# Fitting a minibinder to the helices of FliJ

A tyrosine, flanked by a valine and a lysine, marks one end of the site on our target, the flagellar protein FliJ from Lactobacillus. The site is helical, and a 63-residue minibinder lays two of its own helices along it. All structures here are predictions, and every effect on binding is computed from them rather than measured.

Target sequence: MKEEKQDELKRKIKLKQEELEDEYYAKRKEFSEKLDLFSQTNHDLSQMYNELNFNAHQALKEMQSEPEYFTSAEQINQQLQSMNYEVYQTKRRKLLNEWEEYEEDYRKQKRNLEDDLDSIRRMKDGY

Starting binder: MENLIKQIEKLVDESDSPDILIIAIEWLRAIIRFADAFGDDDPDTKESKKRAKELKKEAKKKL

Folding the sequences together gives this model.
Amino acid sequence: MKEEKQDELKRKIKLKQEELEDEYYAKRKEFSEKLDLFSQTNHDLSQMYNELNFNAHQALKEMQSEPEYFTSAEQINQQLQSMNYEVYQTKRRKLLNEWEEYEEDYRKQKRNLEDDLDSIRRMKDGY
Amino acid sequence: MENLIKQIEKLVDESDSPDILIIAIEWLRAIIRFADAFGDDDPDTKESKKRAKELKKEAKKKL
């Protein structure tokens, strides 16, 4: 009777451990996919900025434009690329921080469940 | 992003050159795509996107 209650409690803790691990790997996959999407989006935009810079210089050259227009075009392109880099890095860092907070909470939950299981084992051994 | 749009606005206002206006339109398109990709939760970015769209229409009218 007492042994049956301890076995049932042990089974419930092990089920919670399994559920926690399943959630962890699902969340890890979701995080990895989100990070990959950020990286791919940044790559695509960077290629667009480079192509735009080339096209702008070609157009200005064909017009035989004054030097001040080339300077303005270069400044605008540099601001576009700088803005993109800064925002991308900020969003990437925020995502990494959110994952780190989740992973810390996961480790706490994992340790608590292991402690609960050890507590039952100690009661069984008279320890 | 506001400063960048102001620089482009100066070019659009000061130039009647079709080639300058075309380049400005391309820059504004790039800003809008950036805002769509990274700026959907930021009110300042939404305001700048709206201004970029308006300026793009103005440049197309001059063209």

Mutations are always in the binder. Each trial alters the incumbent, the best design so far, and is compared with it.

## The far end of helix 2

Trial 1 is A30S/F38M. Binder A30 touches target M48, while binder F38 lies against target T41, L45, V87, Y88 and K91, with a backbone hydrogen bond to K91. The pair seems to hurt predicted binding badly. No reliable pose emerges, so there are no new contacts to read. Losing the ring or adding a hydroxyl beside a methionine could be responsible.

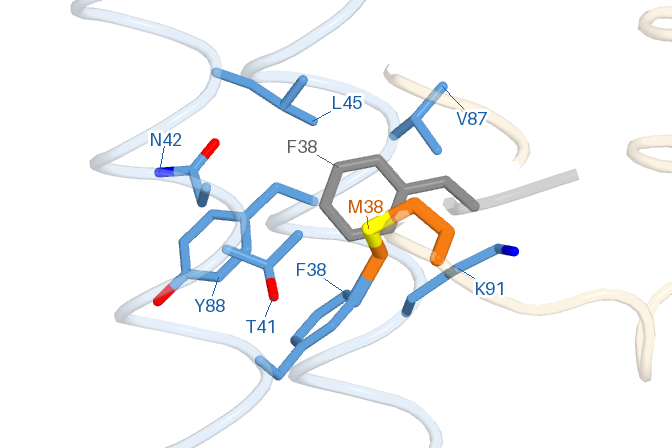
F38M near target L45, V87, Y88 and K91, with the old side chain gray, the new one orange and target residues blue. These views use one predicted model apiece and draw its polar contacts as dashes; a bond that most other predictions lack is treated as absent in the text.

Trial 2, F34I/F38L, replaces that same ring and binder F34, which rests on target M83, N84 and V87. Predicted binding is sharply reduced, and the binder cannot be placed with confidence. Both replacements are hydrophobic, which suggests that greasiness alone is not enough at one or both positions.

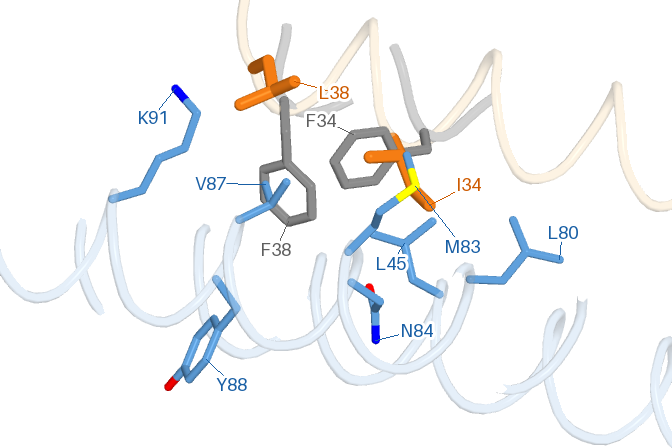
F34I/F38L among target L45, M83, N84, V87 and Y88.

Trial 3 is D19G/F34Y. Binder D19, at the other end of helix 2, touches target M63, and F34 sits as before. The computed verdict is reduced binding, again without a trustworthy pose. Glycine can loosen a helix and tyrosine adds a polar tip, but we cannot separate the two effects.

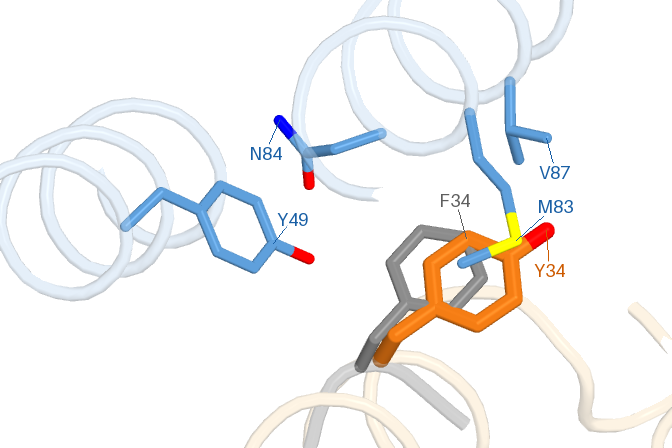
F34Y beside target Y49, M83, N84 and V87.

## Helix 1 and the start of helix 2

In trial 4, Q7H/I20V, the original binder Q7 hydrogen-bonds to target Q79, and I20 contacts target M63 and Y69. Predicted binding goes down. Histidine preserves the hydrogen bond, whereas valine keeps Y69 and loses M63. The shorter side chain is a plausible cause, though it is not tested alone.

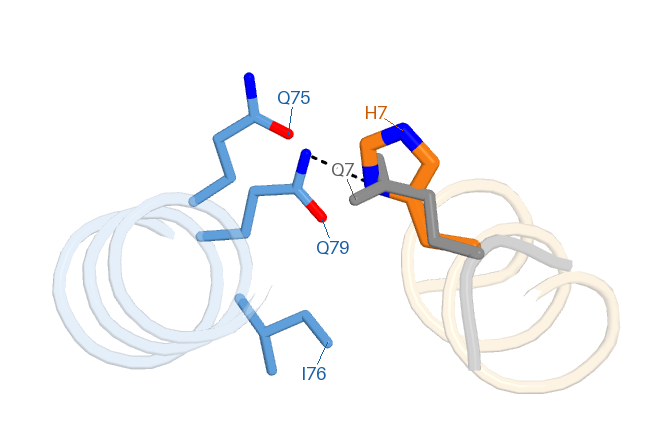
Q7H beside target Q75, I76 and Q79.

Trial 5 is E14N/D19T. Binder E14 has no consistent partner on the target, and D19 touches target M63. The takeaway is that modelled binding improves, and this design becomes the incumbent. N14 remains unengaged, while T19 meets target A59 as well as M63. An uncharged, methyl-bearing residue probably suits these nonpolar neighbors better than aspartate, but the gain belongs to the pair.

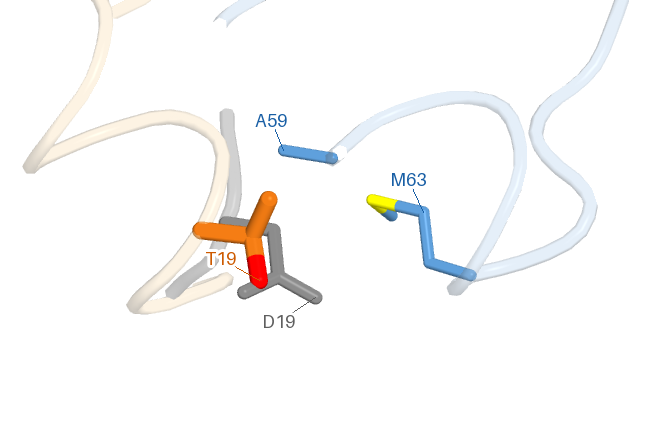
D19T beside target A59 and M63.

Trial 6, I20M/I23T, changes binder I20, which spans target M63 and Y69, and I23, which now contacts target A56 and L60. This appears to weaken predicted binding. M20 keeps only M63 and T23 only A56. Isoleucine may fill both spots better than flexible methionine or small, polar threonine.

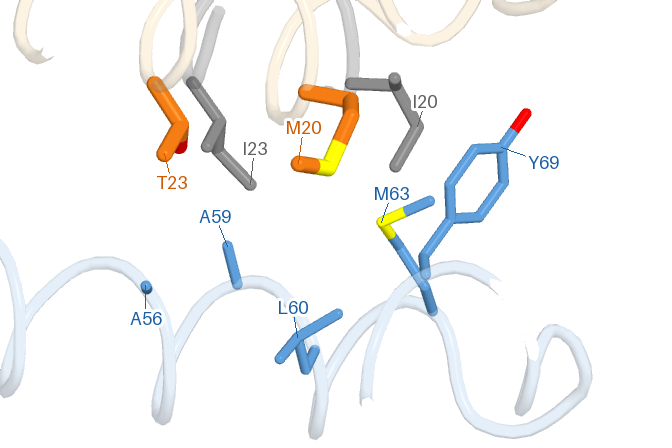
I20M/I23T near target A56, A59, L60, M63 and Y69.

## Around target M83 and the binder's N-terminus

Trial 7 is I31W/F34K. Binder I31 only grazes target L80, and F34 covers target M83, N84 and V87. Computed binding is greatly reduced. W31 takes up M83, and K34 contacts target L45 and N84. Binder W27 picks up target N77 and L80, while binder F38 trades target K91 for the target's own F38. A charge in a largely nonpolar patch, next to added bulk, may be unsettling the fit.

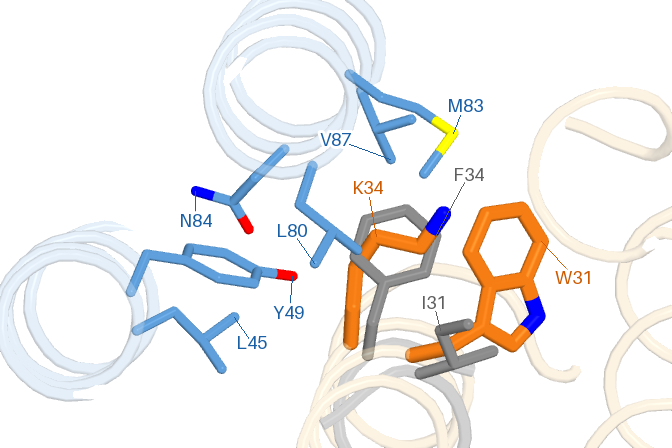
I31W/F34K near target L45, L80, M83, N84 and V87.

Trial 8, E2D, shortens a binder residue with no lasting target contact. The predicted verdict is essentially unchanged binding, and the incumbent stays. D2 also makes no steady contact and keeps the same charge, so the target presumably notices little.

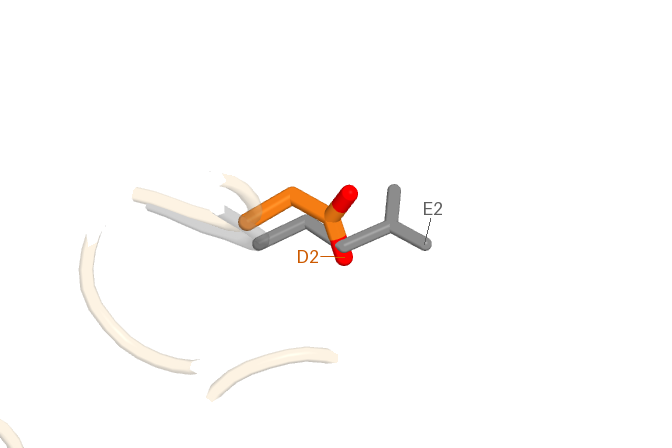
E2D, with no target residue close enough to draw.

Trial 9 is F34V alone, removing the binder's ring from target M83, N84 and V87. Predicted binding drops. Valine touches the same residues, although binder Q7 loses a contact it has in the incumbent with target I76. Having the same neighbors does not mean filling the same space, and valine likely covers them less fully.

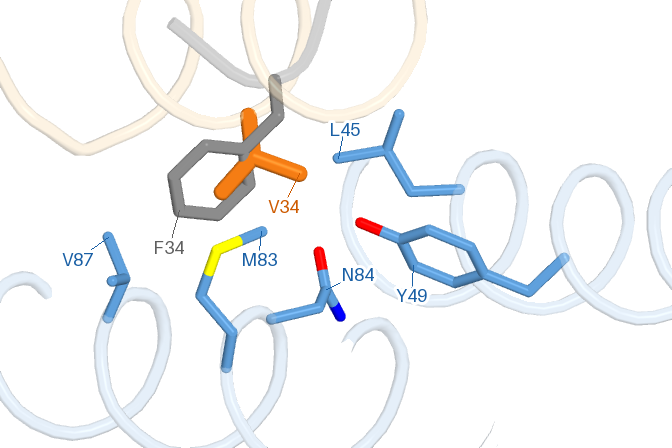
F34V beside target L45, M83, N84 and V87.

Trial 10 is Q7F/F34Y. Binder Q7 touches target I76 and hydrogen-bonds to Q79, and F34 occupies its usual patch. Here modelled binding deteriorates severely, with no dependable pose. A phenylalanine side chain cannot make that hydrogen bond, but the tyrosine could equally be at fault.

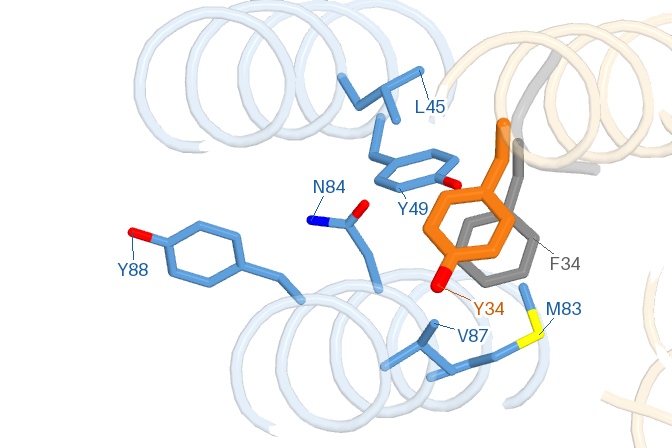
F34Y near target Y49, M83, N84, V87 and Y88.

Trial 11, Q7L/F34Y, starts from those same contacts. It seems to do great harm to predicted binding. L7 keeps target I76 without the hydrogen bond, and Y34 loses target N84. Binder A30 leaves target M48 and binder F38 leaves Y88. Binder L4 gains a backbone hydrogen bond to target Q79, apparently too little to offset the losses along helix 2.

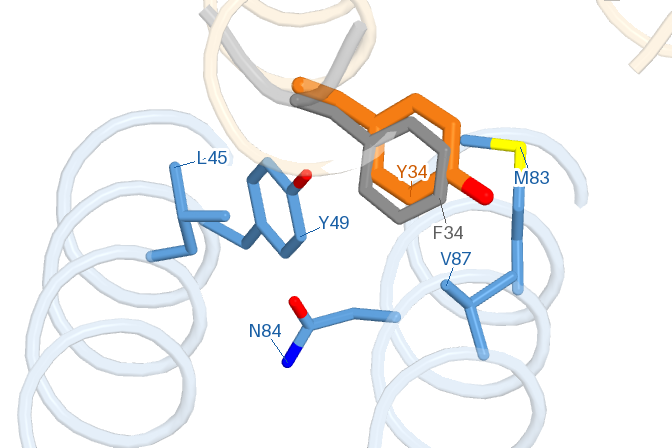
F34Y beside target L45, M83, N84 and V87.

Trial 12 is L4R/I23A. Binder L4 nestles against target I76, Q79 and L80, and I23 against target A56 and L60. Expected binding is much reduced, and no convincing pose is found. Each helix gives up a hydrophobic contact residue, and either loss could matter.

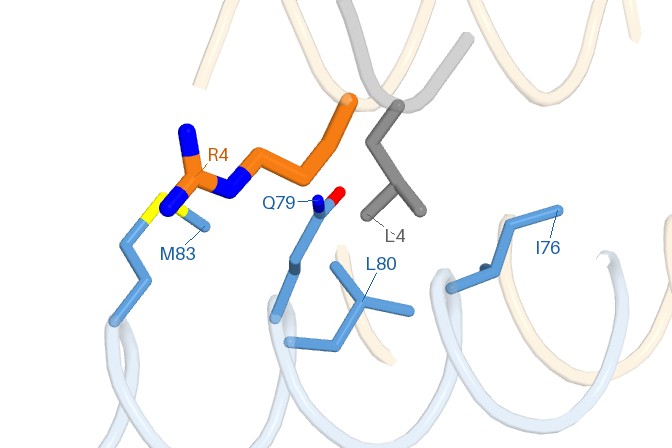
L4R beside target I76, Q79, L80 and M83.

## Along the target's 80s stretch

Trial 13, F38R, changes only the binder ring lying among target T41, L45, V87, Y88 and K91. The computed verdict is far weaker binding. Arginine retains just V87 and the backbone hydrogen bond to K91. Binder Q7 gains a hydrogen bond to target Q75, and A30 loses target M48. A flexible cation probably cannot replace the ring's broad surface, particularly beside a lysine.

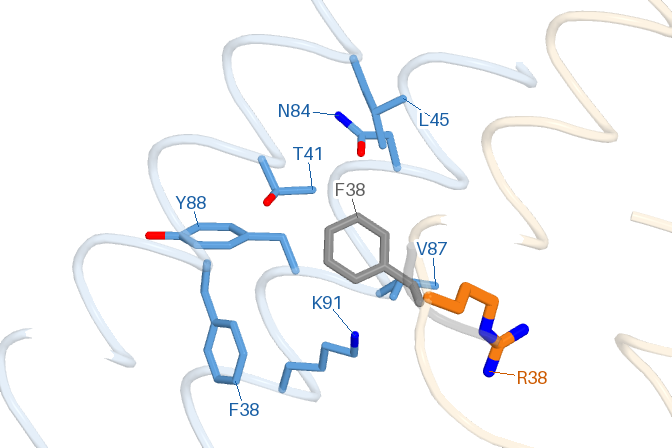
R38 from the F38R mutation, near target T41, L45, V87, Y88 and K91.

Trial 14 is L4E/A30V. Binder L4 contacts target I76, Q79 and L80, and the incumbent's A30 touches target M48 and Y49. Predicted binding falls steeply. E4 loses I76 and V30 loses M48, though binder W27 and I31 gain contact with target L80. A carboxylate beside a leucine may be costly, and so may a branched residue where the helices come close.

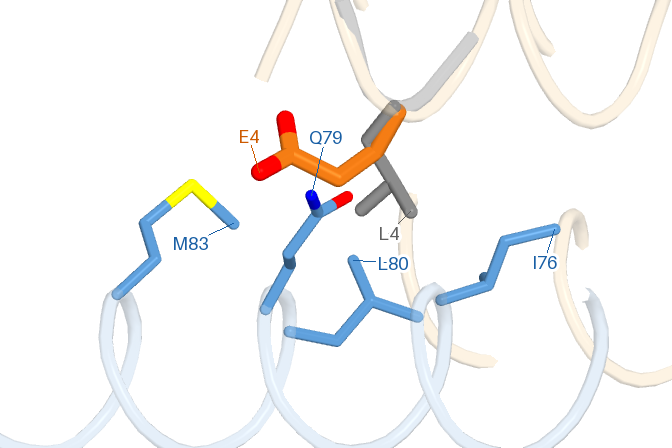
L4E beside target I76, Q79, L80 and M83.

Trial 15 makes F34Y by itself, adding a hydroxyl to the binder ring on target M83, N84 and V87. The takeaway is a large deterioration in modelled binding. Y34 keeps those neighbors, but binder Q7 loses target I76 and A30 loses M48. The hydroxyl may lack room or a partner, nudging the binder out of place. This mutation could account for the losses in trials 3, 10 and 11, so they say little about its companions.

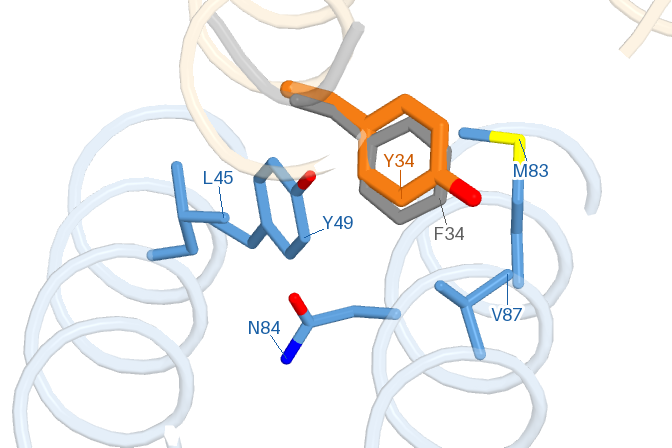
F34Y near target L45, Y49, M83, N84 and V87.

Trial 16, N3Q, lengthens a binder residue that just brushes target Q79. It seems not to matter for predicted binding, and the incumbent is retained. Q3 is equally peripheral, which fits a swap between similar amides at the edge of the interface.

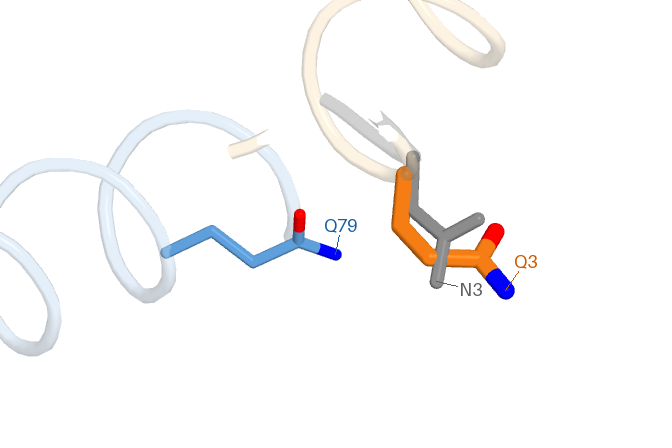
N3Q beside target Q79.

## The middle and far end of helix 2

Trial 17 is E26Q/W27F. Binder E26 touches target L52, and W27 contacts target L52, A73 and I76. Predicted binding is improved, making this the new incumbent. Q26 stays on L52, while F27 keeps the tryptophan's partners and adds target N77 and L80. The smaller ring may seat more snugly, and removing a charge beside leucine may help, but neither mutation is isolated.

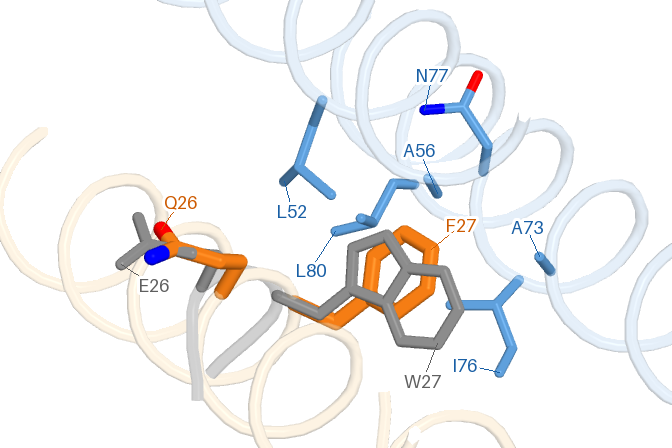
E26Q/W27F among target L52, A56, A73, I76, N77 and L80.

Trial 18 is I8Y/A37H. Binder I8 rests on target I76, and A37 lightly touches target T41 and L45. The modelled verdict is greatly reduced binding, with no credible pose. Both replacements are larger and more polar, so crowding is a reasonable guess.

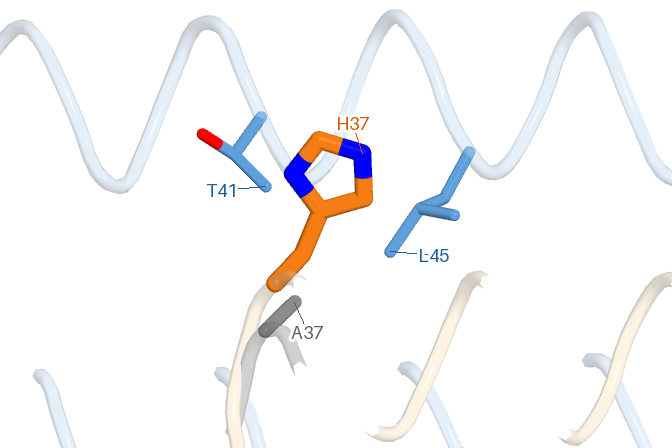
A37H beside target T41 and L45.

Trial 19, F38W, enlarges the binder ring on target T41, L45, V87, Y88 and K91. Predicted binding goes up, and the mutation is kept. W38 holds those neighbors, reaches target F38 and N42, and hydrogen-bonds to target N84, while the backbone bond to K91 disappears. Binder L4 gains target M83, A30 trades target M48 for L80, and F27 loses target N77. The indole likely fills more of the pocket while offering an NH that phenylalanine lacks.

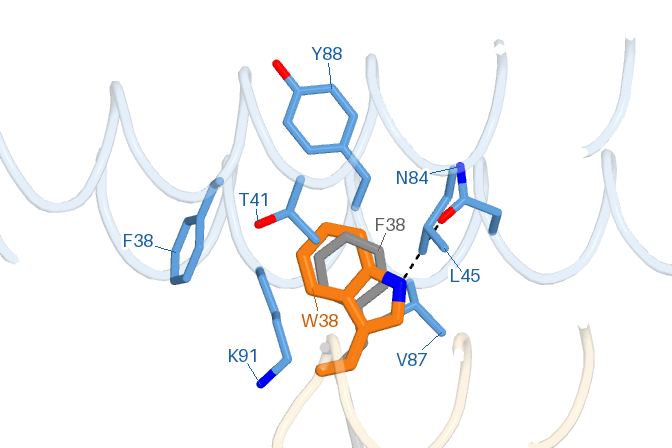
F38W among target F38, T41, L45, N84, V87, Y88 and K91.

## What FliJ wants from a binder

The best design overall carries E14N/D19T/E26Q/W27F/F38W. Its interface is modelled confidently, and it is predicted to bind far better than the starting design.

Final binder: MENLIKQIEKLVDNSDSPTILIIAIQFLRAIIRFADAWGDDDPDTKESKKRAKELKKEAKKKL

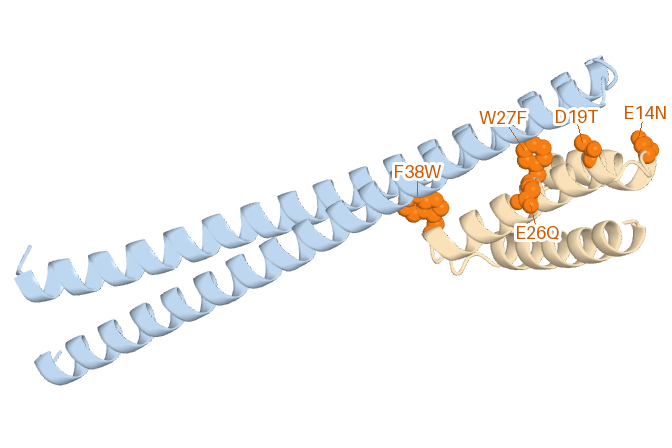
The final complex, with the target pale blue, the binder pale orange and side chains that differ from the start as orange spheres.

The predictions favor a row of well-fitted aromatics on binder helix 2: tryptophan at 38 for the pocket around target L45, V87 and Y88, plain phenylalanine at 34 over target M83, N84 and V87, and phenylalanine at 27 against target A73, I76 and L80. Single mutations support the choices at 34 and 38 and argue against valine or tyrosine at 34 and arginine at 38.

The evidence for F27 and most other positions comes from pairs and is less certain. It favors aliphatic side chains at binder 4, 8, 20 and 23, small residues at 30 and 37, and uncharged threonine and glutamine at 19 and 26. Binder Q7 supplies a hydrogen bond to target Q79, while positions 2 and 3 tolerate conservative swaps. Overall, the models advise against putting charge on the nonpolar face, trimming its isoleucines or adding bulk where the helices already lie close.